# A nanobody against a Medicago acyl-CoA N-acyltransferase

The target was an acyl-CoA N-acyltransferase (NAT) superfamily protein from Medicago truncatula.

Target sequence: MANIVGSGSPMIVWNEGTKRFETEDKKAYLEYVLRDNGKVLDLVHTFVPPSKRGLGLASHLTLAAFNHATSHSLSVIPTCSYISETFLPKNPSWNSVVYKESGQSHI

Starting nanobody, numbered sequentially: QVQLQESGGGLVQAGGSLRLSCAASGSISSLDSGGWYRQAPGKQREFVAISVTSGTLYAGSVKGRFTISRDNAKNTVYLQMNSLEPEDTAVYYCNVFANRVYYWGQGTQVTVSA

The two are predicted to dock like this:
Amino acid sequence: MANIVGSGSPMIVWNEGTKRFETEDKKAYLEYVLRDNGKVLDLVHTFVPPSKRGLGLASHLTLAAFNHATSHSLSVIPTCSYISETFLPKNPSWNSVVYKESGQSHI
Amino acid sequence: QVQLQESGGGLVQAGGSLRLSCAASGSISSLDSGGWYRQAPGKQREFVAISVTSGTLYAGSVKGRFTISRDNAKNTVYLQMNSLEPEDTAVYYCNVFANRVYYWGQGTQVTVSA
């Protein structure tokens, strides 16, 4: 029996110690760095092993991270190219959580 | 650990309303956040709404028509869907954050006929 039950919607664990959102078996994950005194969640690296592809895990990991940012009043930097180039274009409502540089220091 | 039970889906004519519920049970003291996502055939799962302590956020396509709410005493998340249109047809998934884990429901079908 596969580790994925028929729902196709795996639990995602927030692992504060490793700075990751991860599947329960820890084999797929989204790694982050906290910036700006913990007010900005920089999503830096998404990893899904080949054996777990086709299950939507990158999307689920990213959804967990954006839910987390919203719940904790954080902004997101979409450093990971999957997030900036694939996830956000397909989920534009999350753009409101994306960190917006205030511009040059003085306009 | 934590189980989610979604209900309230079904078939409705355009212009109608439905109310979805998502009750969380198991080893849980409270919900930190709750939200709704949907997936239409052949499309990716997309964000609909989220309720957090500091407020709510809606996808632009549902703002003004859908309202998310929570009953923290019952660990339940609701989605009131008004002015439904055929493009709202999808499987709707509840997502909750509790005990440092993001849980998904199994989904409930909403079908809006012309």

All structures and effects described here are a model's predictions, plausible but never verified by measurement.

## CDR3 and the target's strands

The first step combined Y102V and Y103I in CDR3, and predicted affinity fell. Y102 had packed against target F21, A64, N67 and H68 and hydrogen-bonded to H68. Valine kept only the A64 contact and a backbone hydrogen bond to target I12, while I103 almost lost target M11. Both side chains seemed too short to replace the rings, and the starting design remained the parent sequence.

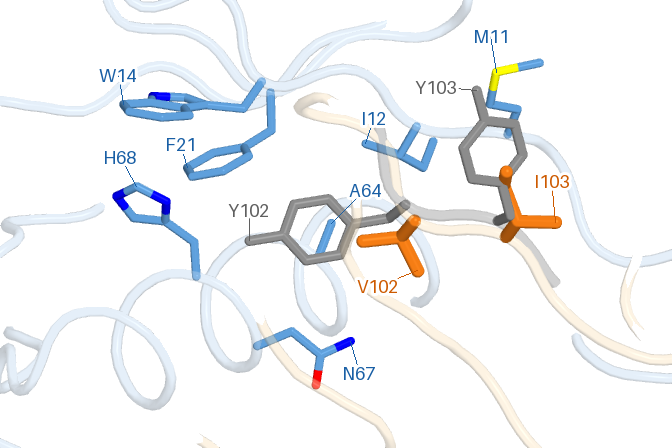
Y102V and Y103I near target M11, I12, F21 and H68, with old side chains gray, new ones orange and target residues blue. These views use one predicted model apiece and draw its polar contacts as dashes; a bond that most other predictions lack is treated as absent in the text.

Pairing V52N in CDR2 with F97H in CDR3 was predicted to diminish binding sharply. V52 had rested against target T70 and S71, and F97 against target W14. No reliable pose emerged, perhaps because polar groups are costly to bury where nonpolar ones had packed.

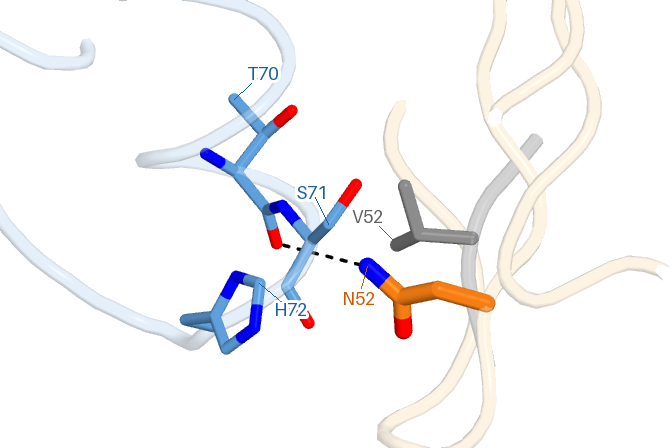
V52N beside target T70, S71 and H72.

With R100N and Y102V, the modelled interaction got much weaker. R100 had packed on target W14 and formed a salt bridge with target E16, which neutral asparagine cannot do. The binder could no longer be placed with confidence, whereas Y102V alongside Y103I had kept a pose, suggesting that the arginine mattered here.

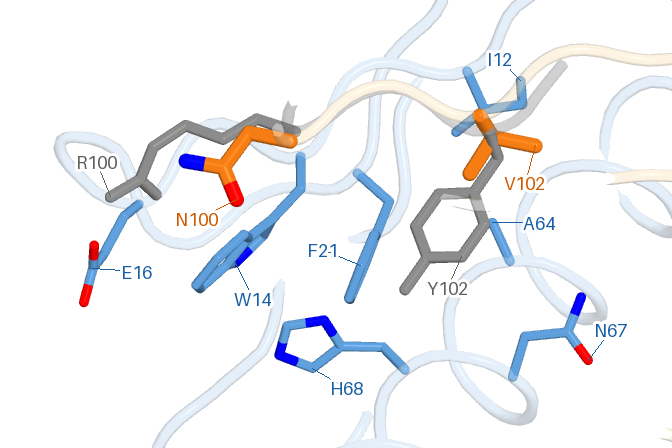
R100N and Y102V overlaid on the parent's pose, near target W14, E16, F21 and H68.

F97M with Y103G was computed to be unfavorable. Methionine still lay against target W14, but glycine had no side chain to cover target M11 as Y103 had. That loss was the visible explanation, though the swaps were not tested separately.

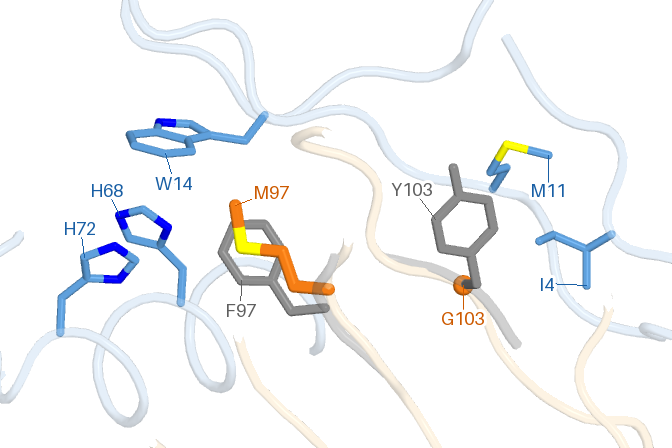
F97M and Y103G near target M11 and W14.

## CDR2 and the flanks of CDR3

Predicted affinity dropped steeply for G55L in CDR2 together with F97L, and the pose became uncertain. Leucine removed the ring that had met target W14. G55 had made no stable contact, so any cost there may have come from loop geometry, since glycine adopts backbone angles that leucine resists.

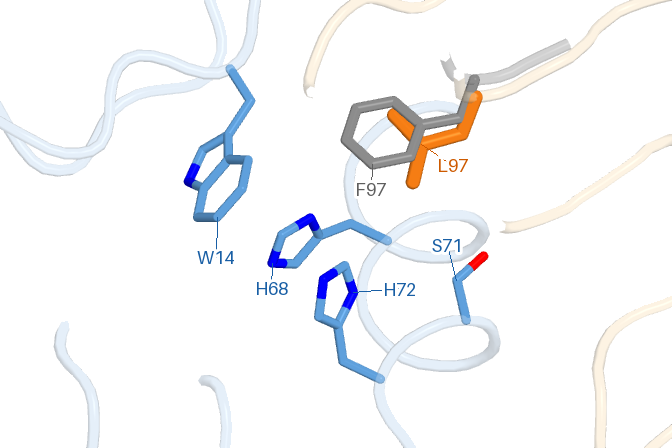
F97L near target W14, H68, S71 and H72.

The swaps I50N and Y103R left predicted binding essentially unchanged and were not kept. In CDR2, asparagine only grazed target N67 and T70, where isoleucine had packed on N67. R103 still covered target M11, probably with its long aliphatic stem, so a ring did not appear essential there.

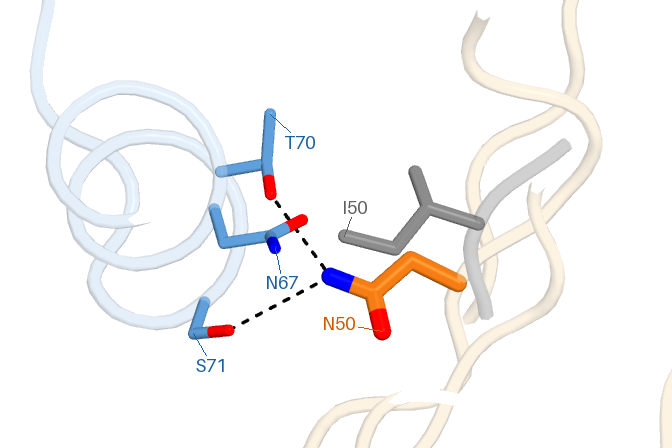
I50N beside target N67, T70 and S71.

F97W and R100P weakened the modelled interaction. Tryptophan maintained the contact with target W14, and P100 preserved the backbone hydrogen bond to that residue. Arginine's packing on W14 and its salt bridge to target E16 disappeared, however, which plausibly outweighed a new contact between binder I50 and target T70.

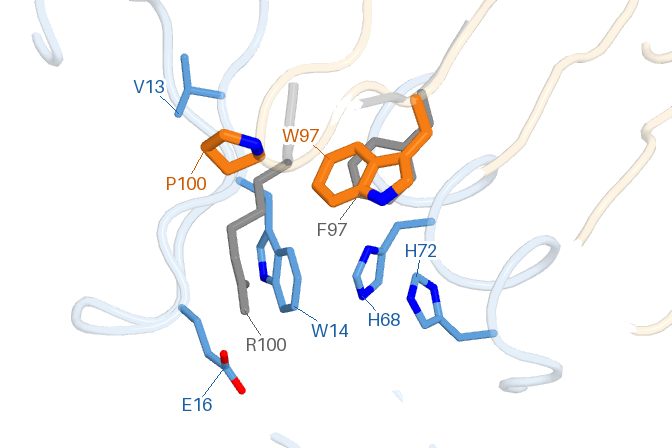
F97W and R100P near target V13, W14 and E16.

The next step, V52L with Y102L, was computed to be strongly unfavorable and gave no dependable pose. Leucine may have crowded target T70 and S71 at position 52, while at 102 it lacked the flat face that tyrosine had presented to target F21 and H68.

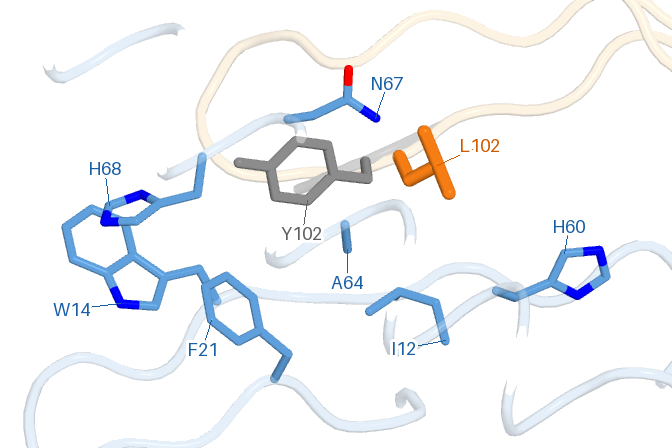
Y102L among target I12, F21, A64, N67 and H68.

For S33Y in CDR1 and S54R in CDR2, predicted affinity fell. S33 had only brushed target S71, whereas tyrosine packed on S71 and N67 and hydrogen-bonded to N67. R54 stayed marginal near target S73, and framework Q44 lost target K90. With gains as well as losses, the contacts did not readily explain the decline.

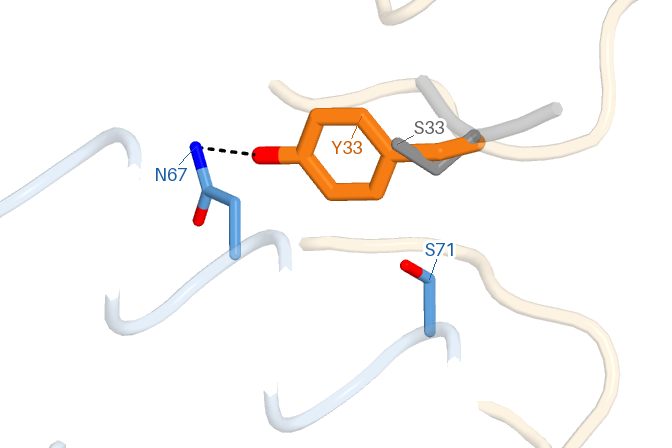
S33Y beside target N67 and S71.

G55P with F97L was predicted to diminish binding. L97 gave up target W14 and scarcely reached target H72, while P55 just grazed target S73. The decline was milder than with G55L and the same F97L, so the loop apparently accommodated proline better than leucine.

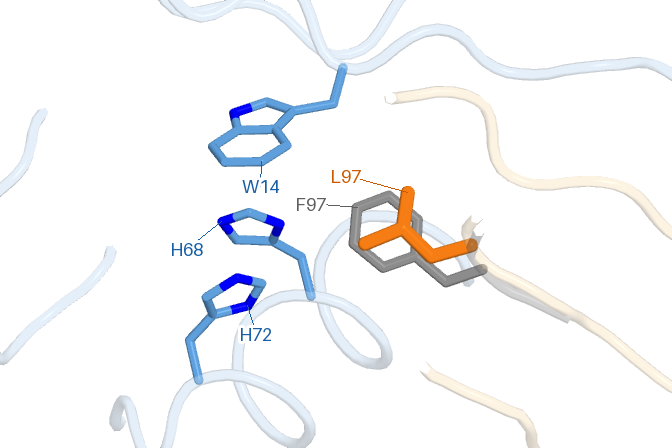
F97L near target W14, H68 and H72.

## CDR1 and the helix face

When S33P was combined with Y102F, predicted affinity rose greatly, and the variant became the parent sequence. P33 packed on target N67 and S71, and neighboring binder D32 gained a hydrogen bond to S71, perhaps because proline stiffened CDR1. F102 retained the backbone bond to target I12 and now packed on that residue as well as on F21, A64 and N67. The hydrogen bonds from binder Y102 to target H68 and from binder N95 to target N67 were lost, and evidently dispensable in this combination. Neither swap could be credited alone.

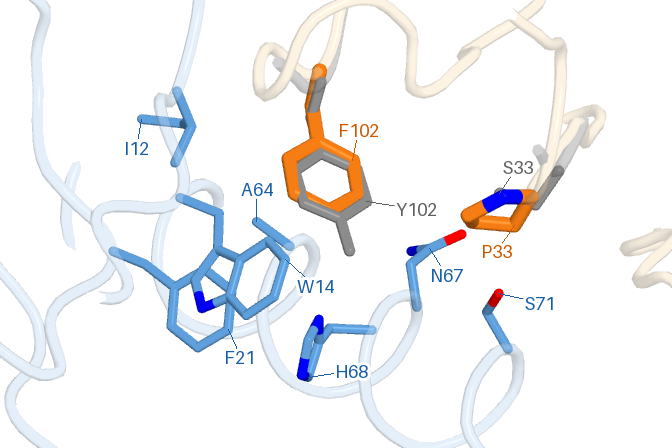
S33P and Y102F near target I12, F21, A64, N67 and S71.

On this new parent, D32S and A59V made the modelled interaction far weaker, with no trustworthy pose. Serine may have been too short to keep aspartate's hydrogen bond to target S71. Valine also added bulk in CDR2, where A59 had lightly touched target S93.

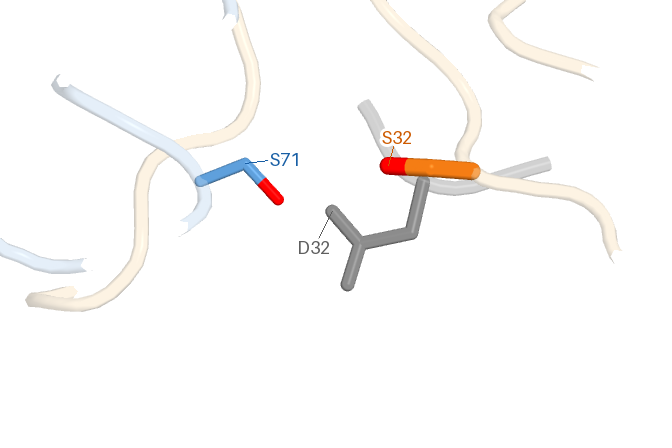
D32S overlaid on the parent's pose, beside target S71.

V52I with Y103H was computed to be highly unfavorable, and the binder's placement became unreliable. Isoleucine added just one carbon against target T70 and S71, and histidine put a smaller, polar ring over target M11. A snug fit for V52 would be consistent with the asparagine and leucine variants too, although each carried a second swap.

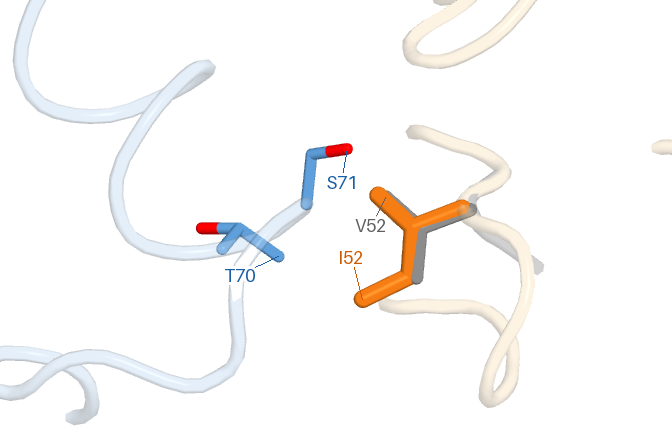
V52I overlaid on the parent's pose, beside target T70 and S71.

## Around target L63, N67 and W94

I50L and N95Y were predicted to boost binding, and both passed into the parent sequence. At the base of CDR3, N95 had been left barely in reach of target N67, whereas tyrosine packed on both N67 and L63. Position 50 kept target T70 and exchanged N67 for W94. The larger residue at 95 probably filled space against the helix, but the pose also shifted, so the gain belonged to the pair.

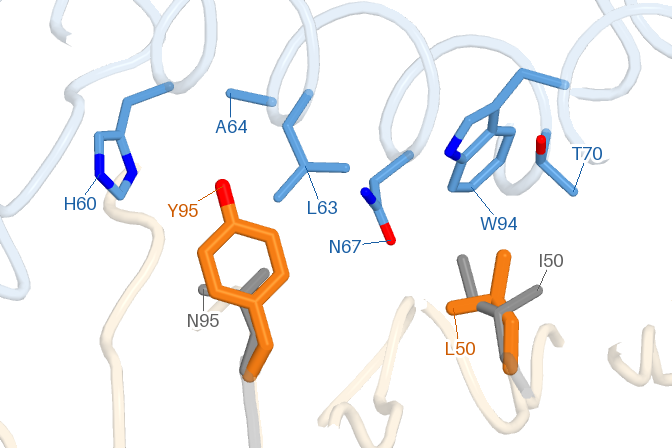
I50L and N95Y near target L63, N67, T70 and W94.

Predicted affinity fell drastically with L50D and R100G, which yielded no credible pose. Aspartate brought a charge to where leucine had met target T70 and W94. R100 by now contributed only its backbone bond to target W14, which a more flexible glycine may have held poorly.

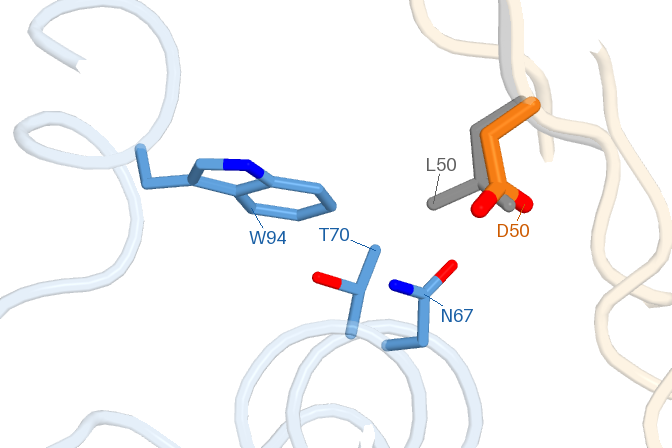
L50D overlaid on the parent's pose, near target N67, T70 and W94.

Y95F and Y103F greatly weakened the modelled interaction and left the pose unresolved. Each swap removed only a hydroxyl, from rings that had packed on target L63 and N67 and on target M11, respectively. Neither tyrosine had shown a hydrogen bond to the target, so the contacts did not account for this.

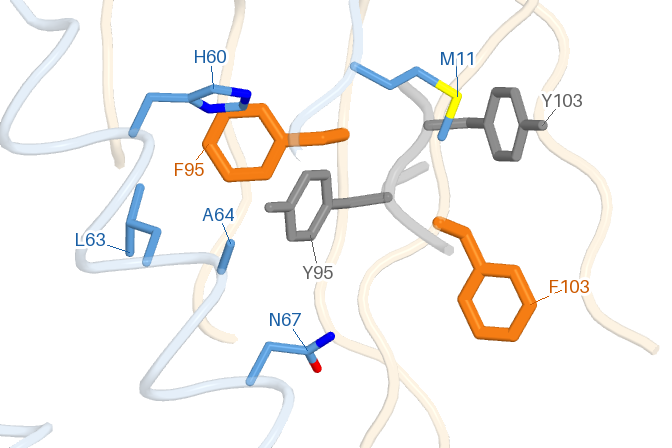
Y95F and Y103F near target M11, L63 and N67.

The combination of P33G and F102W was predicted to diminish binding severely, again without a settled pose. Glycine removed the rigid ring that had lain against target N67 and S71. Tryptophan may have been too large for the site among target I12, F21, A64, N67 and H68.

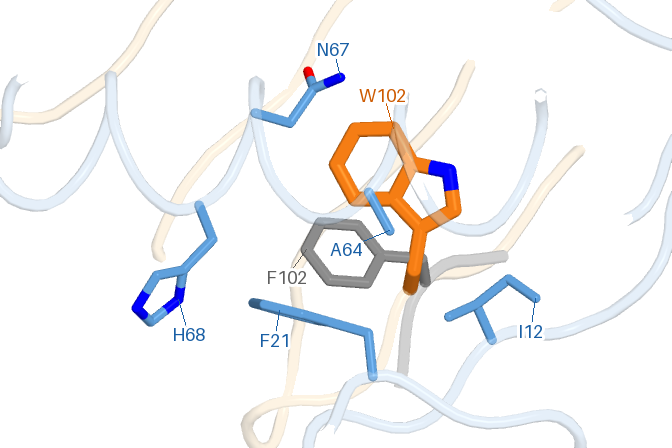
F102W overlaid on the parent's pose, among target I12, F21, A64, N67 and H68.

L57Q in CDR2 with Y95W was computed to be very unfavorable, and no convincing pose was found. L57 had only skimmed target W94 and S96, so there was little contact to lose. Crowding of target L63 and N67 by tryptophan was a possible cause.

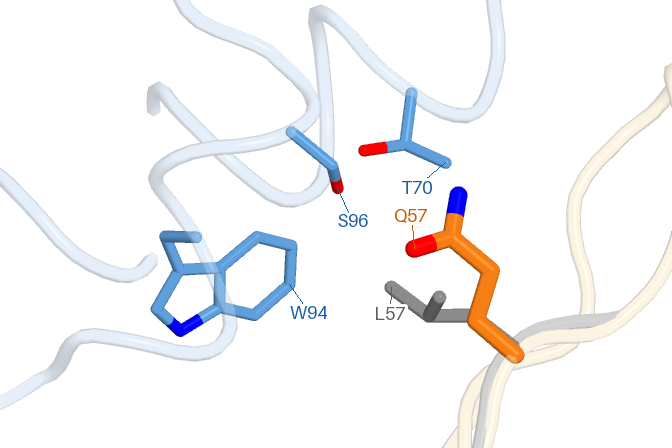
L57Q overlaid on the parent's pose, near target T70, W94 and S96.

## What the target asks of a binder

The best design carried S33P, I50L, N95Y and Y102F. Its interface was modelled with confidence, and its predicted binding was far stronger than that of the starting nanobody.

Final sequence: QVQLQESGGGLVQAGGSLRLSCAASGSISSLDPGGWYRQAPGKQREFVALSVTSGTLYAGSVKGRFTISRDNAKNTVYLQMNSLEPEDTAVYYCYVFANRVFYWGQGTQVTVSA

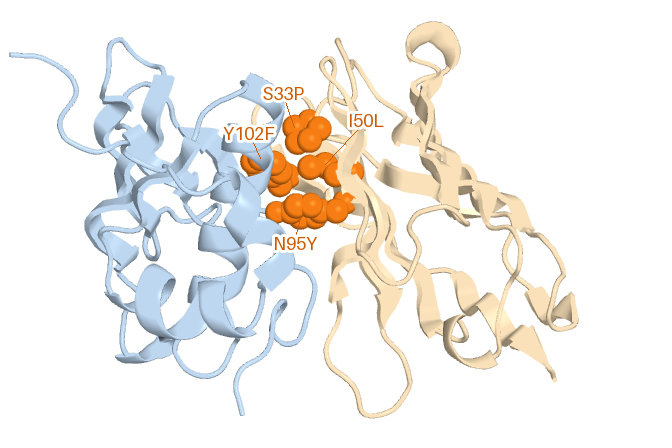
The final complex, with the target pale blue, the binder pale orange and the changed side chains as orange spheres.

The predictions favored a CDR3 whose backbone paired with target I12 and W14 at positions 102 and 100, with arginine retained at 100. They favored phenylalanine at 102, between the strands and the helix, and at 97, against target W14. Target M11 was covered by binder V101 and by a long side chain at 103, either tyrosine or possibly arginine.

Along the helix, the preferred binder residues were D32 for a hydrogen bond to target S71, a compact P33, V52 against target T70 and S71, and Y95 over target L63 and N67. Binder L50 bridged target T70 and W94. Framework Y37, R45, F47 and W104 completed the interface and were never varied.

Since swaps came in pairs, the cautions remain inferences. The predictions argued against aliphatic residues at 102, tryptophan at 95 or 102, a negative charge at 50, replacing V52, F97 or R100, and removing the hydroxyls of Y95 and Y103 together.